# Mutations in a nanobody designed against a RelE/ParE family toxin

A phenylalanine on a helix is the landmark of this site, which also takes in a neighbouring helix and a strand. The target is a type II toxin-antitoxin system RelE/ParE family toxin from Alphaproteobacteria, and the binder is a 121-residue nanobody. All structures, and all gains or losses in binding, are computed rather than measured.

Target sequence: MRRRRLVIAPEAEADLVEIEEQLLRVASSRTTNAFLGRIFAFLGGLQTASERGHRRDDIRRRLRIIGFERRLTIAFAVHEDRVDILRVFRAGRDWEAEFDEG

Starting nanobody: QVQLQESGGGLVQPGGSLRLSCAASGRTSSIFSASWFRQAPGKEREFVATAIWRFGSIFYADSVQGRFTVSRDNAKNTVYLQMNSLKPEDTAVYYCAIDESPSFFFNFDYWGQGTQVTVSS

This is the structural model for those sequences.
């Protein structure tokens, strides 16, 4: 199985910071850090199992979407030697509207 | 560049404890995460644990969950691996590895030389 470099885009990092901040308002630091740890473990797994999720080339070239724990939608793009984590959305968000660039 | 130095390995009886250290020096502001790996003779290198600098996140391989604990000393740019309830199966060379910003990779651009942990009677 092919191993690809994992890159977290600045927008995805900002999404993760926002998720962290939102969780800290309603949960302990311990609970928040555990959840983030599971997110990062999941993202790391995309290095060797990159061609997962649902392809949405209709929205953006190379775009894939995958759910995480029914709480997040992860948008990523798969290239020959790289996986880009583009965005991390909360479940129920209209994420397609975020890619409507005209 | 980042340089890594592991320490704390040794010989210990089953049920014993050891604490490994991974000290990072050089240009440490670029570190995104620090990870521990281990490799037993004749086996592939396996993931043990990761601490992420940017976030307070720490996660473990299933085989060590509950027995091993990672901690950090941000002032010293050092990651520790506290290994408790050691088993003969934990015998391996333990390596520290760093992923740099802006990415989160098990890319292993920087490795230490390893420290031997031997668990035997």
């Amino acid at each position: 199985m092919r191993r690809r470099r994992l890159v977290i885009a600045p927008e995805a990092e900002a999404d993760l910071v926002e998720i962290e901040e939102q969780l800290l308002r309603v949960a302990s630091s311990r609970t928040t850090n555990a959840f983030l740890g599971r997110i990062f473990a999941f993202l790391g797994g995309l290095q060797t199992a990159s061609e997962r999720g649902h392809r949405r080339d209709d929205i953006r070239r190379r775009l894939r979407i995958i759910g995480f724990e029914r709480r997040l939608t992860i948008a990523f793009a798969v290239h020959e030697d790289r996986v880009d984590i583009l965005r991390v959305f909360r479940a129920g968000r209209d994420w397609e509207a975020e890619f409507d660039e005209g | 560049q980042v340089q890594l130095q592991e320490s704390g390995g040794g010989l210990v009886q089953p049920g014993g404890s050891l604490r490994l250290s991974c000290a990072a020096s050089g240009r440490t502001s670029s570190i995104f995460s620090a990870s521990w790996f281990r490799q037993a003779p004749g086996k592939e290198r396996e993931f043990v644990a990761t601490a992420i600098w940017r976030f307070g996140s720490i996660f473990y391989a299933d085989s060590v969950q509950g027995r091993f604990t990672v901690s950090r000393d941000n002032a010293k740019n050092t990651v520790y691996l506290q290994m408790n309830s050691l088993k003969p199966e934990d015998t391996a060379v333990y390596y520290c590895a760093i992923d740099e910003s802006p990415s989160f990779f098990f890319n292993f651009d920087y490795w230490g030389q390893g420290t031997q942990v031997t668990v035997s009677s």

Numbering runs sequentially along each chain and follows no antibody scheme. The landmark, target F40, initially meets binder F32 in CDR1 and I52, F55 and F59 in CDR2, while CDR3 lies beside the strand formed by target R5 to I8. Every mutation is in the binder, and each mutant is compared with its parent sequence, the best design so far.

## Mutant 1: S103L+F105L

In CDR3, S103 grazes the target strand and F105 rests on target L6. Swap in S103L+F105L and the nanobody ends up a weaker predicted binder, so the parent sequence stays. The mutant cannot be placed reliably, leaving the contribution of each leucine unclear.

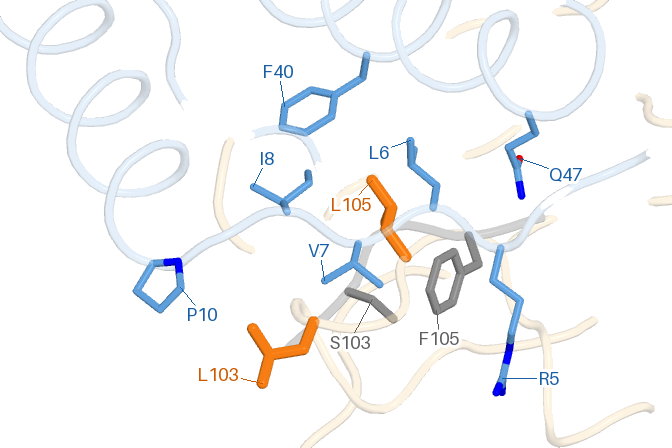
S103L+F105L near target R5 to I8, with old side chains gray, new ones orange and target residues blue. Dashes in these pictures mark polar contacts in a single prediction; the text counts only contacts that most of the models share.

## Mutant 2: P102A+F104N

CDR3 residues P102 and F104 only brush target I8 and L6, respectively. With P102A+F104N, the binder is predicted to bind more tightly and becomes the parent sequence. A102 forms a backbone-to-backbone hydrogen bond with target I8, and N104 hydrogen-bonds to target R5. Alanine has the backbone NH that proline lacks, which may allow strand pairing, though either mutation could account for the gain.

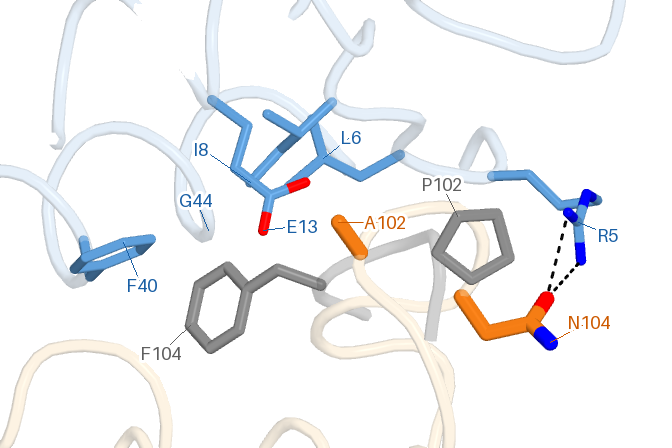
P102A+F104N beside target R5, L6 and I8.

## Mutant 3: F55M+G56I

In CDR2, F55 lies against target L16, V17, E20, L36 and F40, and the G56 backbone hydrogen-bonds to target N33. The binder receives F55M+G56I, and the predicted outcome is a decline. No dependable complex emerges. Losing the ring or restricting a flexible glycine could each disturb the loop.

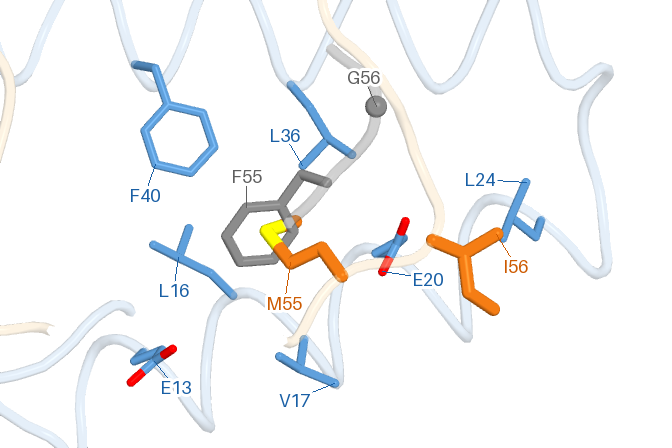
F55M+G56I with target L16, V17, E20, L36 and F40.

## Mutant 4: F105K+F106N

In the parent sequence, F105 contacts target L6, I8 and F40, while F106 covers target G44 and makes backbone hydrogen bonds to target R3 and Q47. Swap in F105K+F106N and predicted binding ends up far weaker. The pose is uncertain, but polar side chains probably suit this largely nonpolar patch poorly.

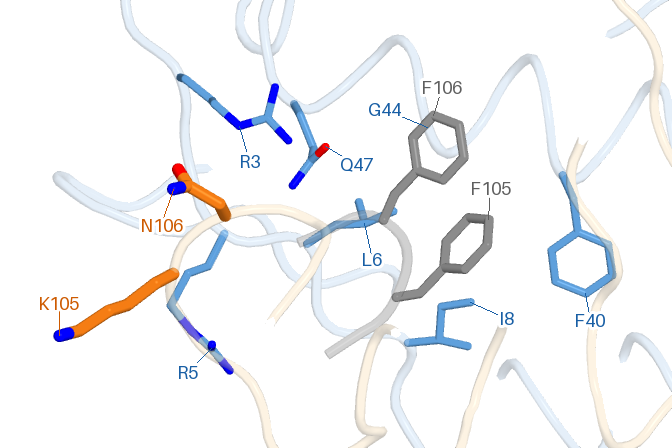
F105K+F106N laid onto the parent's pose, near target L6, I8, F40 and G44.

## Mutant 5: R54K+F55W

In CDR2, R54 now only skims target V17, while F55 spans both target helices. With R54K+F55W, the binder is expected to bind far less tightly. Its placement is unresolved. Tryptophan may be too bulky here, although the lysine's effect cannot be separated.

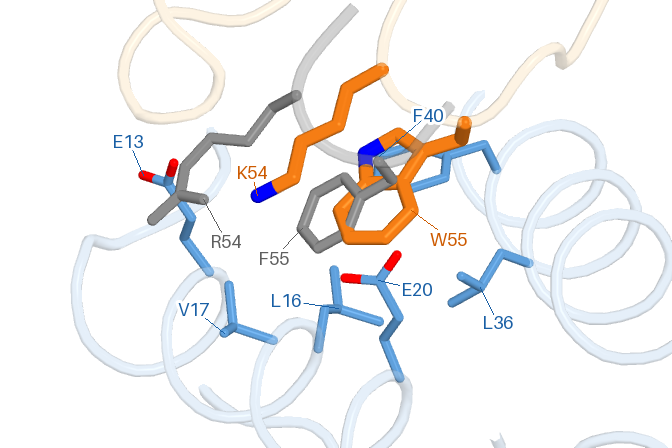
R54K+F55W near target E13, V17, E20 and F40.

## Mutant 6: F32L+A102T

F32 leans on target F40, and A102 pairs with the backbone of target I8. The change is F32L+A102T, and the computed outcome is a steep decline. No trustworthy pose is available. Leucine may lack the ring's reach, or branched threonine may crowd the strand pairing.

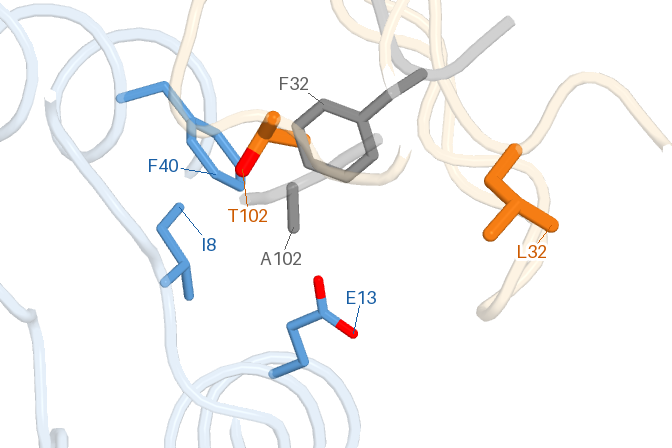
F32L+A102T with target I8, E13 and F40.

## Mutant 7: F105L

F105 sits against target L6, I8 and F40. Swap in F105L and the nanobody is predicted to bind much like the parent sequence, which is retained. Leucine keeps those contacts and pairs with the backbone of target L6. Binder N104 and F106 gain packing but lose hydrogen bonds to target R5 and Q47, respectively, and binder N107 slips off target R5. These shifts may cancel out. The result also casts suspicion on S103L in mutant 1, although the parent sequence differs.

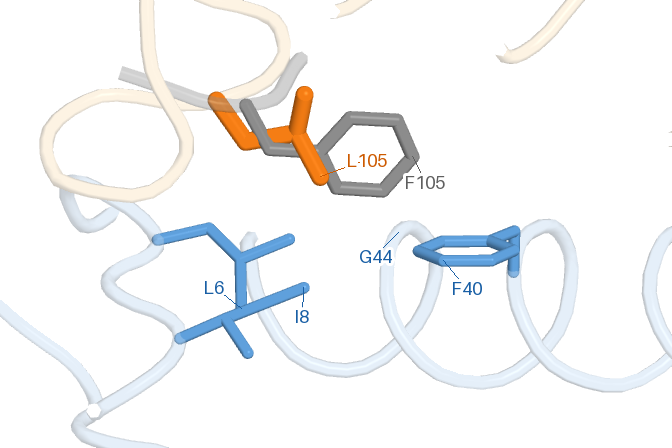
F105L among target L6, I8, F40 and G44.

## Mutant 8: F32I+F55R

F32 and F55 both touch target F40, and F55 also reaches target L16, V17, E20 and L36. With F32I+F55R, modelled binding is far weaker. The complex is poorly defined. Placing a charge in mostly nonpolar surroundings is a plausible cost, but isoleucine may contribute.

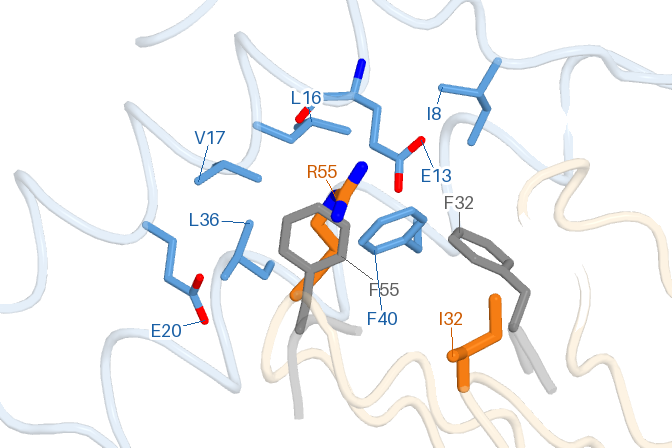
F32I+F55R laid onto the parent's pose, near target L16, V17, L36 and F40.

## Mutant 9: S57G

S57 in CDR2 nestles against target N33 and L36. The binder receives S57G, and the predicted outcome is a decline. Glycine makes only faint contact with that helix, and binder N107 loses its contacts with target R5 and Q47. Removing the side chain probably leaves a gap and loosens the loop.

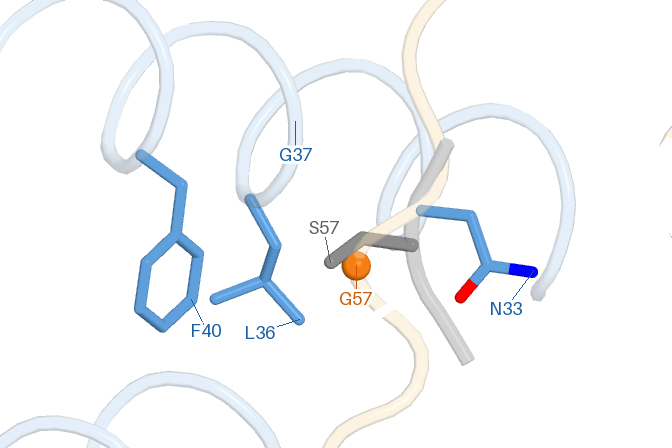
S57G beside target N33, L36, G37 and F40.

## Mutant 10: F55Y

F55 bridges target L16, V17 and E20 on one helix and target L36 and F40 on the other. Swap in F55Y and the nanobody ends up a weaker predicted binder. Tyrosine rests only on target N33, L36 and F40. Binder S57 and F59 lose packing on target L36 and F40, respectively, and A102 loses its bond to target I8. The added hydroxyl seems to fit poorly and shift the whole binder.

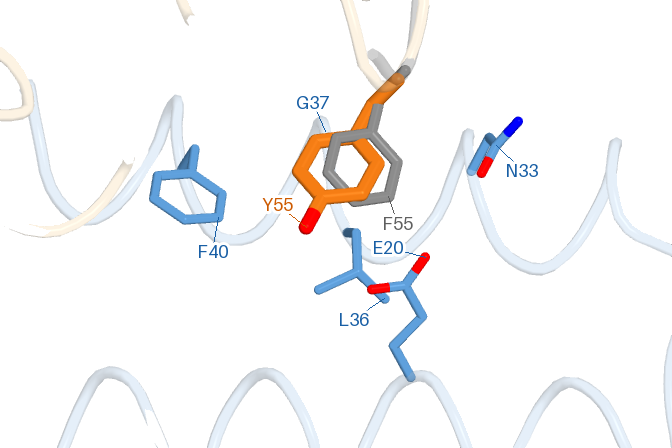
F55Y near target N33, L36 and F40, with the old binder laid onto the new pose.

## Mutant 11: F59T+S103R

F59 in CDR2 covers target G37, F40 and A41, while S103 lightly touches target L6 to I8. With F59T+S103R, the binder is predicted to bind far less tightly. The new contacts cannot be assigned. Threonine may leave the helix uncovered, and arginine may crowd the strand.

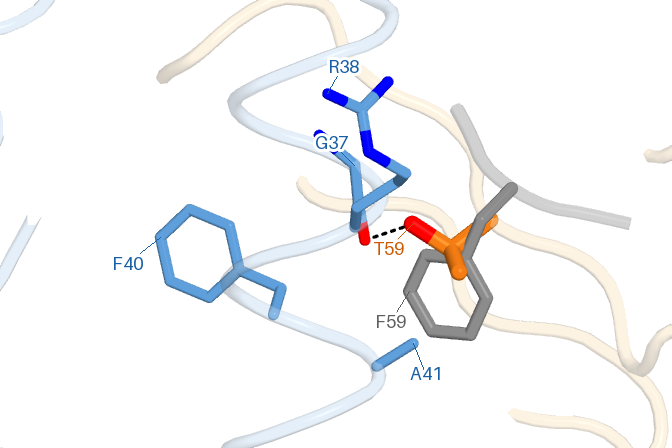
F59T beside target G37, R38, F40 and A41.

## Mutant 12: F32Y

F32 contacts target F40 from CDR1. The mutation is F32Y, and the computed outcome is essentially no change, so it is not kept. Tyrosine instead rests on target E13 and hydrogen-bonds to it. Binder F105 gains backbone pairing with target L6, while N107 loses its bond to target Q47, suggesting an even trade.

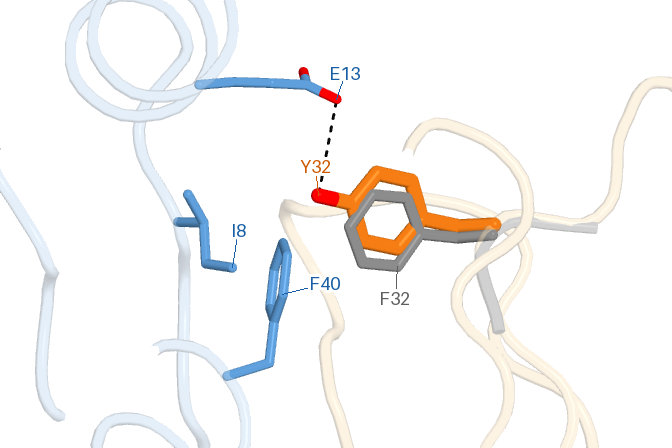
F32Y with target I8, E13 and F40.

## Mutant 13: S57A

S57 still lies against target N33 and L36. Swap in S57A and the nanobody ends up a stronger predicted binder and the new parent sequence. Alanine keeps the contact with target L36, and binder F105 gains backbone pairing with target L6. Given the decline with glycine, a small nonpolar side chain seems to suit this helix face.

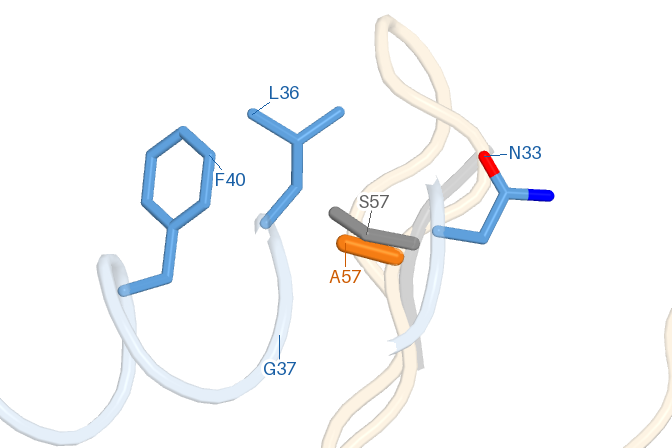
S57A beside target N33, L36, G37 and F40.

## Mutant 14: F105L

F105 touches target L6, I8 and F40 and now pairs with the target strand. With F105L, the binder is predicted to bind more tightly, and the mutation is carried forward. Leucine preserves all these contacts. Binder R54 regains the starting design's salt bridge to target E13, and G56 and S103 gain backbone hydrogen bonds to target E20 and R5. Binder F32 loses packing on target F40, and N104 and F106 lose bonds to target R5 and Q47. Since F105L is neutral without S57A, its benefit probably depends on how the loops settle together.

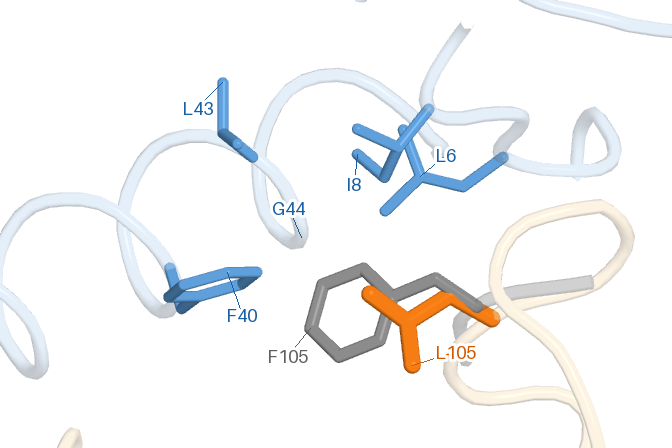
F105L among target L6, I8, F40 and L43.

## Mutant 15: F32Y+I58T

F32 now only grazes target E13 and F40, and I58 in CDR2 shares a backbone hydrogen bond with target N33. The binder receives F32Y+I58T, and the predicted outcome is an improvement, giving a new parent sequence. Y32 lies against target E13 and hydrogen-bonds to it. T58 hardly reaches the target, and G56 loses its bond to target E20. The tyrosine contact may help, but F32Y alone is neutral in an earlier parent sequence, so neither mutation can take sole credit.

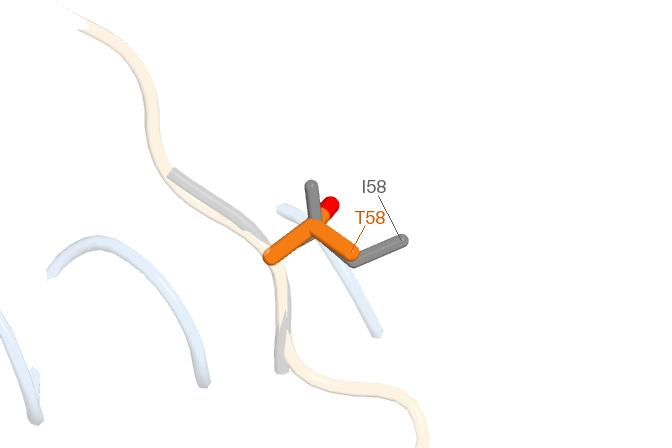
I58T, with no target residue close enough to be drawn.

## Mutant 16: F59H+L105F

F59 lies over target G37, F40 and A41, and L105 meets target L6, I8 and F40. Swap in F59H+L105F and predicted binding ends up far weaker. F105 retains leucine's contacts, but H59 loses target F40, and binder F106 loses target L6 and F40. Poorer nonpolar packing is a likely cause, with both the more polar histidine and the restored phenylalanine possibly involved.

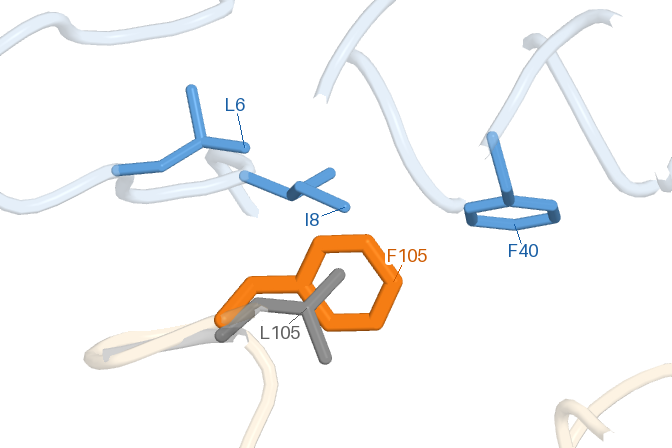
L105F with target L6, I8 and F40.

## Final design: F32Y+S57A+I58T+P102A+F104N+F105L

Mutant 15 is the best design overall. It has a confidently modelled interface and is predicted to bind far better than the starting nanobody.

Final sequence: QVQLQESGGGLVQPGGSLRLSCAASGRTSSIYSASWFRQAPGKEREFVATAIWRFGATFYADSVQGRFTVSRDNAKNTVYLQMNSLKPEDTAVYYCAIDESASNLFNFDYWGQGTQVTVSS

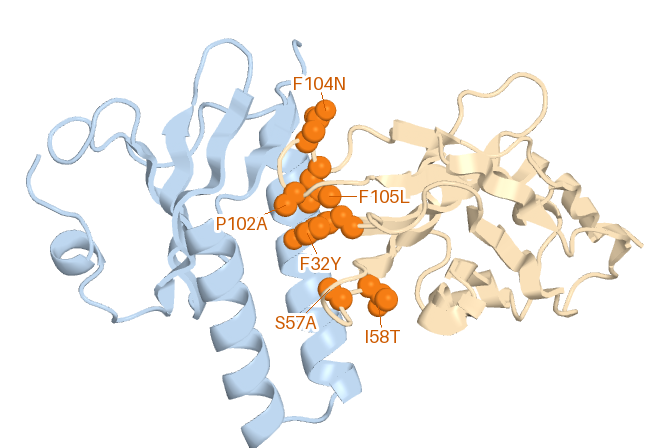
The final complex, with the target pale blue, the binder pale orange and side chains that differ from the start as orange spheres.

## What this target wants from a binder

The predictions favor a nonpolar cluster around target F40, supplied by binder I52, F55, A57, F59, L105 and F106. On the helices, they prefer phenylalanine to tyrosine at binder position 55 and alanine to serine or glycine at 57. Along the strand, they favor backbone pairing of binder A102 and L105 with target I8 and L6, with leucine's advantage appearing only alongside A57. Polar groups line the edge, where binder Y32 and R54 engage target E13, and binder S103 and N104 meet target R5.

The predictions disfavor every tested replacement of binder F55. They also argue against smaller polar residues at 59, bulky ones at 103, aliphatic ones at 32 and polar ones at 105 and 106, although these cautions rest on paired mutations and are less certain.